# Side-chain changes in a minibinder against a Rubinisphaera dehydratase

The target is a 3-hydroxyacyl-(acyl-carrier-protein) dehydratase from Rubinisphaera, a type of enzyme used in fatty acid synthesis. The site combines a hydrophobic stretch of helix, the edge of a strand and neighbouring loops. A 64-residue minibinder meets it with two helices. Nothing here is measured: structures and outcomes alike are computed predictions.

Target sequence: MDIEQIKKYIPHREPFLWIDEVLDLDAESIHATKYINPDFEVFQGHYPDFPLLPGVLQCEMALQASAILIARQHELEGEKVPVATRMNNVKFKHMVRPGDTANIYVEITERLGDAFYMTGKIVVDGRVTTRLDFAATATDSPN

Starting binder: GKESKRDEFLLALLQLFQQAPFAAYKKDEEERKEIWRLFFKIYKKSMKKPDAEEVRKYLKKFSN

Each variant is made from, and compared with, the best design so far, called the parent. All changes are in the binder.

## 1. R6N, L14H and Y43Q

In the binder's first helix, R6 hydrogen-bonds to the backbone of target V90, and L14 rests on target V56, C59, E60, L63 and M87. Y43, in the second helix, touches target V42. Upon these changes, the complex is predicted to form far less readily, and they are dropped. No reliable pose emerges. A polar histidine in a largely hydrophobic patch is a plausible cause, though it is not tested alone.

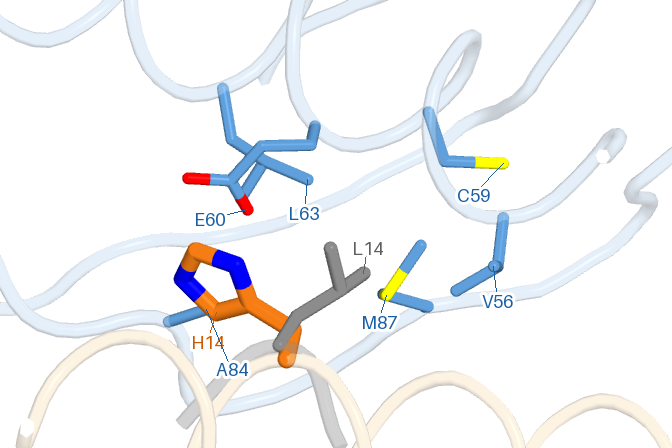
L14H beside target V56, C59, L63 and M87, with the old side chain gray, the new one orange and target residues blue. Here and below, any dashes link polar atoms that lie close in one sampled model; the description keeps to bonds found in a majority of the models.

## 2. F40L

F40, in the second helix, lies against target P15 and F16. The F40L variant should bind more tightly than the parent, and it replaces it. Leucine sits against target E41 and V42 instead, while binder Q18, P21 and R32 gain contacts with target L63, F16 and R13, respectively. The smaller side chain may let both helices settle more closely.

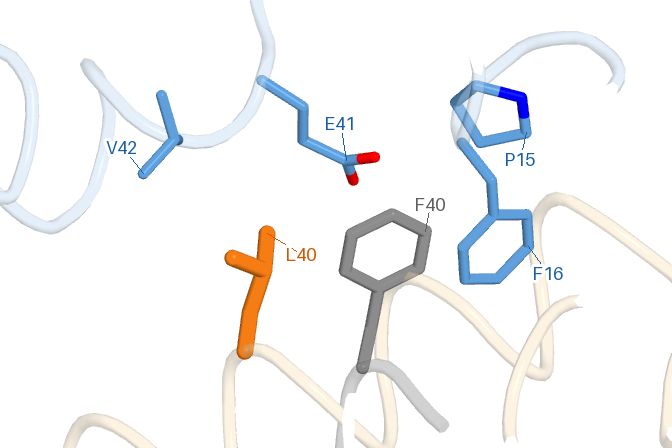
F40L with target P15, F16, E41 and V42.

## 3. D7P, L11F and R37K

Binder D7 touches target N88 and V90 and hydrogen-bonds to the backbone of N89. L11 covers the target strand from A84 to M87, and R37 forms a salt bridge with target E41. These changes are expected to weaken the complex, so the parent stays. Phenylalanine covers the same strand, but proline makes no lasting contact and lysine only grazes E41. Binder E3, R6 and Q15 also lose polar links, perhaps because proline distorts the first helix.

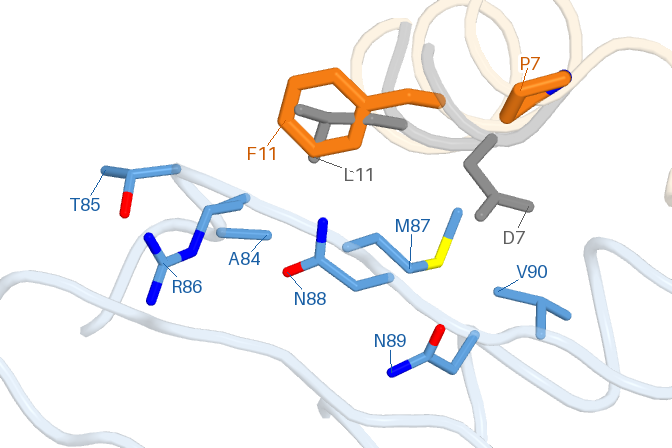
L11F and D7P along target A84 to V90.

## 4. D7S and Q15F

Binder D7 and Q15 hydrogen-bond to the target backbone at N89 and A84, respectively. Upon their replacement, the complex is predicted to form less readily, and neither change is kept. Serine merely brushes target M87, phenylalanine leans on target V83, and binder E3 loses its salt bridge with target K91. Hydrophobic contact seems a poor substitute for polar pairing along this backbone.

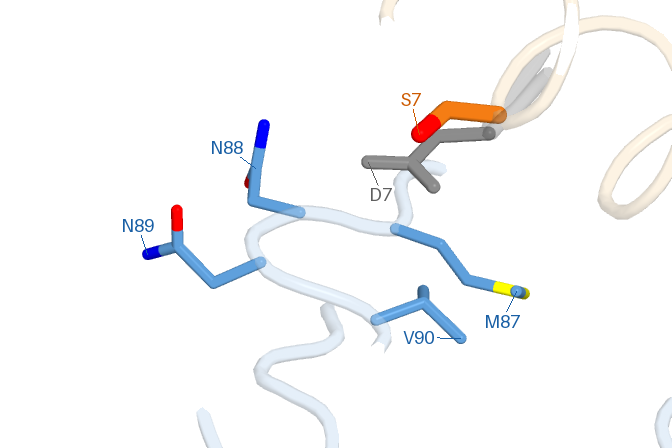
D7S near target M87, N88, N89 and V90.

## 5. L11W

Binder L11 lies across target A84, T85, R86 and M87. The L11W variant should bind less tightly than the parent and is set aside. Tryptophan touches the same residues, but binder L10 loses target M87 and binder Q15 loses its hydrogen bond to target A84. The large ring probably holds the helix away from the strand.

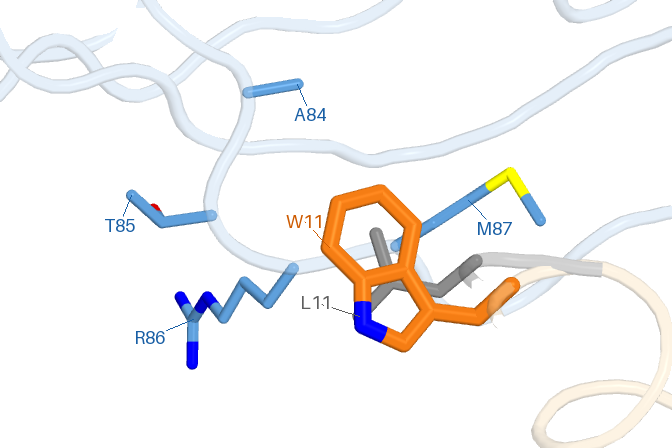
L11W against target A84 to M87.

## 6. R6D, L11K and L40F

Binder R6 holds target V90, L11 covers the strand, and L40 touches target E41 and V42. Together, the changes are expected to weaken the complex greatly, and all are discarded. The binder has no well-defined placement. Since F40 is compatible with a pose in the starting design, suspicion falls on the shortened, charge-reversed position 6 and on lysine near target R86.

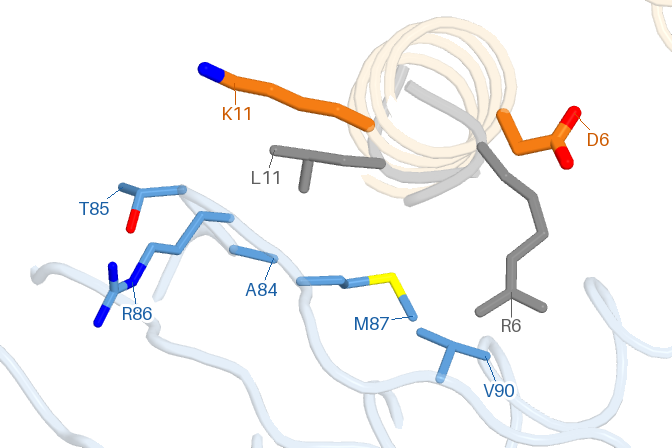
L11K and R6D with target A84 to M87 and V90.

## 7. W36F

W36, in the second helix, nestles against target P15, F16, W18 and L57. Upon W36F, the complex is predicted to form about as readily, and the parent is retained. Phenylalanine keeps only P15 and F16, and binder Q18 loses several contacts. A smaller aromatic ring apparently covers this loop well enough.

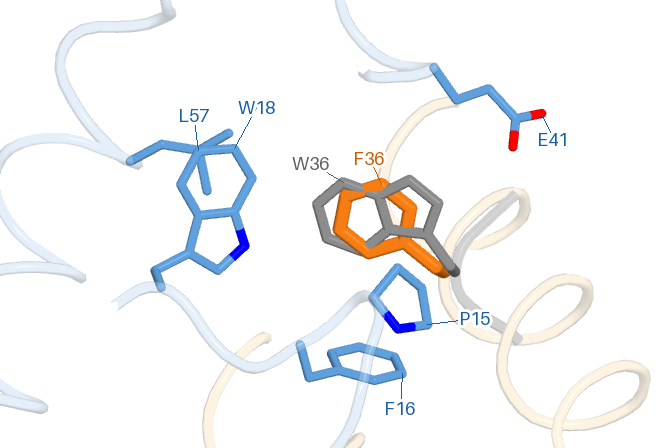
W36F beside target P15, F16, W18 and L57.

## 8. W36V

Here valine replaces the same tryptophan on target P15, F16, W18 and L57. The W36V variant should bind far less tightly than the parent and is not kept. Valine reaches P15 and F16 just as phenylalanine does, so those contacts cannot explain the difference. It probably fills too little space and supports the helix poorly. Binder Y43 also loses a hydrogen bond to target H46.

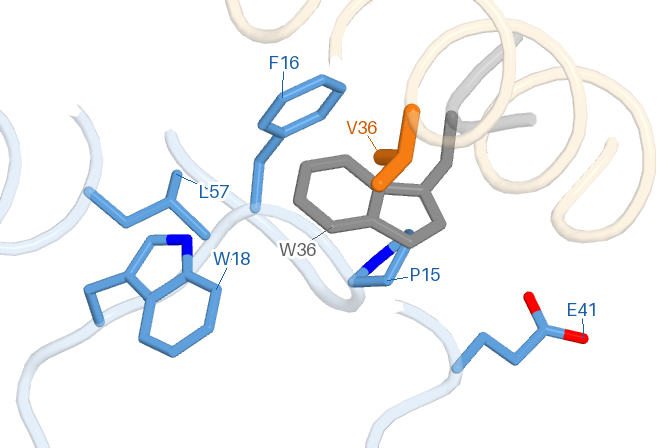
W36V beside target P15, F16, W18 and L57.

## 9. D7G and K33S

Binder D7 engages the target loop around N89, whereas K33 only skims target P15. This pair is expected to weaken the complex, and the parent stands. Serine skims P15 too, but glycine gives up the loop and scarcely reaches target M87. Every variant lacking D7 fares worse, which suggests that its hydrogen bond matters, although each carries other changes.

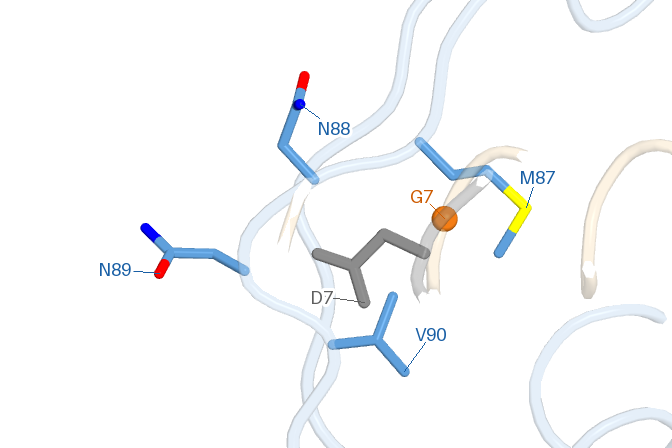
D7G near target M87, N88, N89 and V90.

## 10. L14Y and R37L

Binder L14 sits on target C59, E60 and M87, and R37 pairs with target E41. Upon these changes, the complex is predicted to form far less readily, so both are dropped. No dependable pose is found. Tyrosine may crowd the leucine's niche, and leucine at 37 cannot form a salt bridge; either could be responsible.

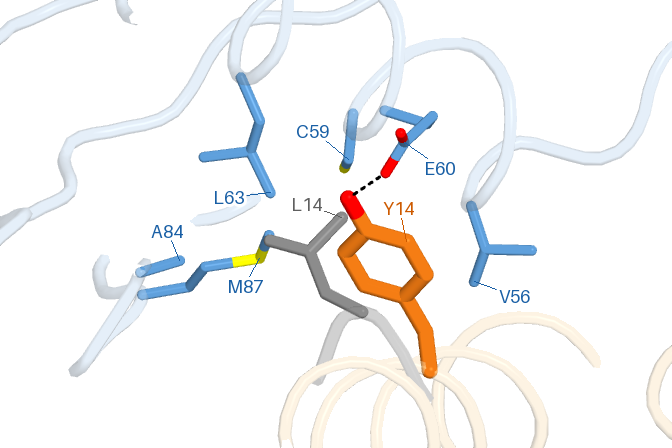
L14Y among target C59, E60, L63 and M87.

## 11. Y43L

Binder Y43 hydrogen-bonds to target H46 and also touches target P54 and V56. The Y43L variant should bind less tightly than the parent, which remains in place. Leucine retains only V56. A short, purely hydrocarbon side chain seems ill suited to a spot bordered by histidine.

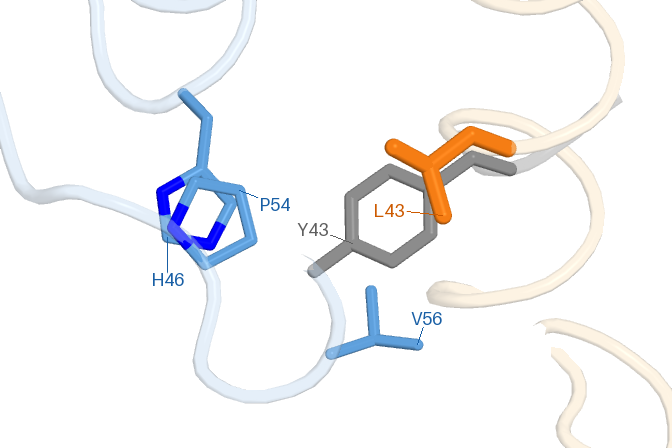
Y43L with target H46, P54 and V56.

## 12. L10I

Binder L10 fits among target V56, M87, V90 and F92. L10I is expected to leave the complex essentially unchanged, and it is not carried forward. Isoleucine loses V56 but keeps the others. Similar size and hydrophobicity appear sufficient in this parent.

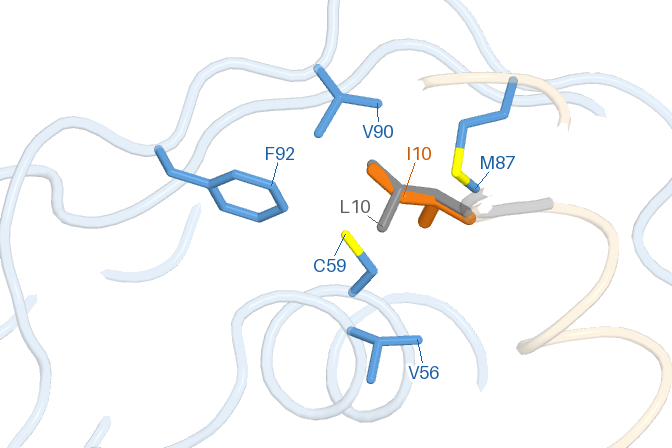
L10I among target V56, M87, V90 and F92.

## 13. Q18E and F39W

Binder Q18 touches target L63 and V83 and hydrogen-bonds to the backbone of P82 and A84. F39 has no consistent partner in this parent. Upon these changes, the complex is predicted to form more readily, and the variant becomes the parent. Glutamate hydrogen-bonds to target H12, despite lying near the like charge of target E60. Tryptophan reaches target V56 and L57. Either the new hydrogen bond or the added hydrophobic cover could account for the gain.

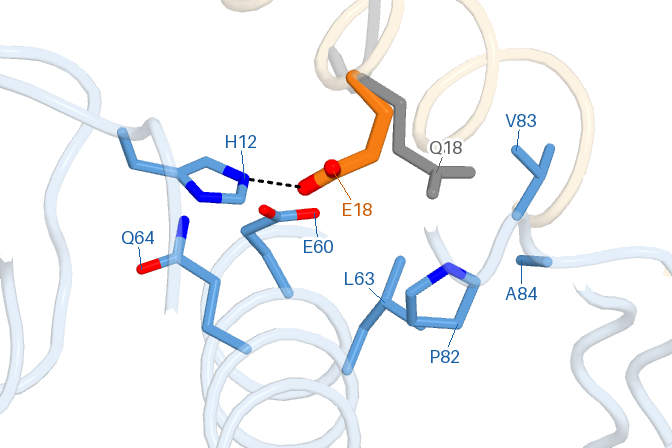
Q18E with target H12, E60, L63 and P82 to A84.

## 14. L11H and Y43R

Binder L11 covers target A84 to M87, while Y43 meets target H46, P54 and V56. This variant should bind far less tightly than the parent and is discarded. Its placement is too uncertain to assign contacts. Both changes put more polar groups against partly hydrophobic surfaces, which may be costly to bury.

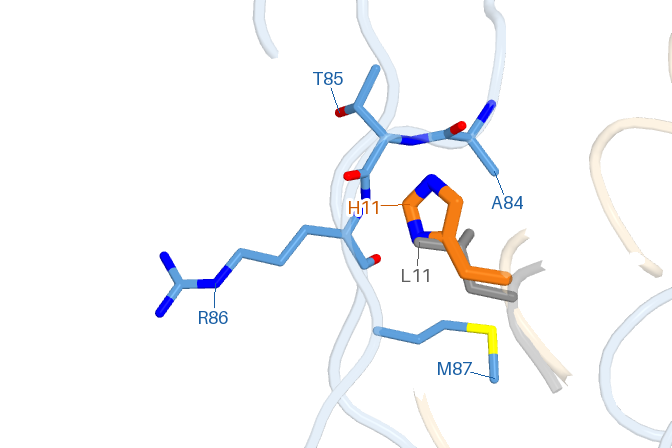
L11H at target A84 to M87, with the variant laid onto the earlier design's pose.

## 15. E18V, A20I and R32W

Binder E18 hydrogen-bonds to target H12, A20 touches target F16, and R32 lies along target R13 while bonding to the backbone of E14. The changes are expected to weaken the complex greatly, and none is kept. Valine finds no stable partner, isoleucine hardly reaches F16, and tryptophan rests on target H12, R13 and F16. The added bulk apparently cannot repay the lost hydrogen bonds to this loop.

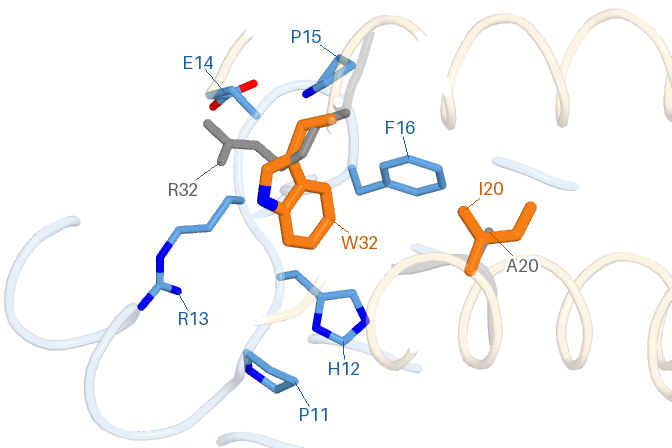
R32W and A20I along target P11 to F16.

## 16. P21A, Y43Q and K44R

Binder P21 touches target H12 and F16, Y43 bonds to target H46, and K44 bonds to the backbone of target Q44. Upon these changes, the complex is predicted to form more readily, and all three are carried forward. Alanine keeps F16, glutamine only brushes the tyrosine's partners, and arginine lies against target G45. Binder Y25 gains target R13. The contacts alone do not explain the gain; removing proline may relax the first helix. Y43Q, also present in variant 1, is evidently tolerable in this company.

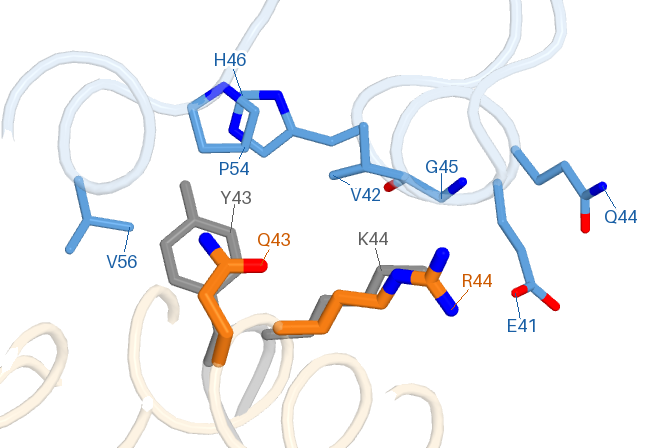
Y43Q and K44R near target Q44, G45, H46, P54 and V56.

## 17. L10I and Y25K

Binder L10 contacts target V56, M87, V90 and F92, and Y25 rests on target P11 and R13. This variant should bind far less tightly than the parent and is dropped. Isoleucine trades V56 and V90 for target C59, lysine hydrogen-bonds to target S141, and binder F22 loses target P11. Because L10I alone is neutral in an earlier parent, loss of the tyrosine ring is the likelier cause, though the backgrounds differ.

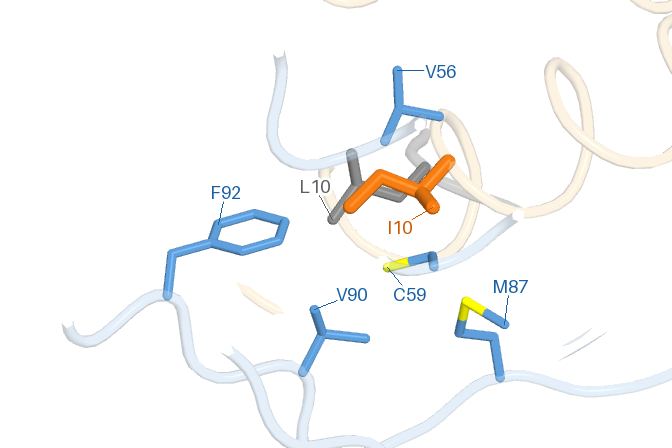
L10I among target V56, C59, M87, V90 and F92.

## The resulting design

Variant 16 is the best overall, carrying Q18E, P21A, F39W, F40L, Y43Q and K44R. Its interface is modelled with confidence, and it is predicted to bind far better than the starting design.

Final binder: GKESKRDEFLLALLQLFEQAAFAAYKKDEEERKEIWRLWLKIQRKSMKKPDAEEVRKYLKKFSN

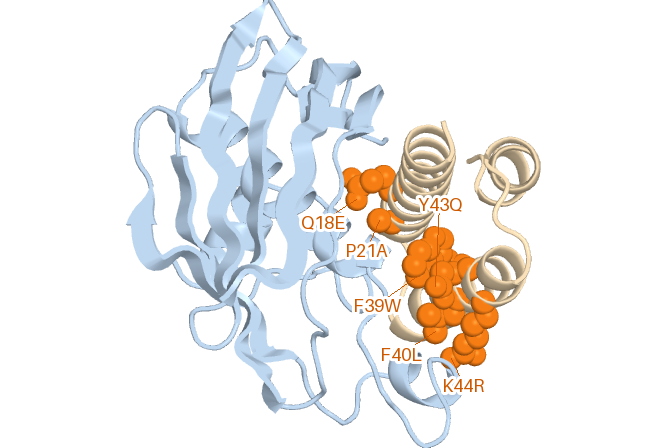
The final complex, with the target pale blue, the binder pale orange and side chains that differ from the start as orange spheres.

## What this target wants from a binder

The predictions favor medium-sized aliphatic side chains at binder positions 10, 11 and 14, covering the target's hydrophobic helix and adjacent strand. Leucine suits all three. Polar links flank them: binder E3 pairs with target K91, while R6, D7 and Q15 hydrogen-bond to the target backbone.

Around the target loop from P11 to W18, the favored design places rings at binder positions 17, 22, 25 and 36, with hydrogen bonds from E18 and R32. Its second helix also offers W39 to target V56 and L57, R37 to target E41, and leucine rather than phenylalanine at 40 to target V42. Alanine at 21, glutamine at 43 and arginine at 44 are supported only as a group.

The predictions argue most directly against tryptophan at 11, valine at 36 and leucine at 43. Combined changes also caution against polar or aromatic replacements at 11 and 14, lysine at 25, and giving up the hydrogen bonds that flank the hydrophobic core.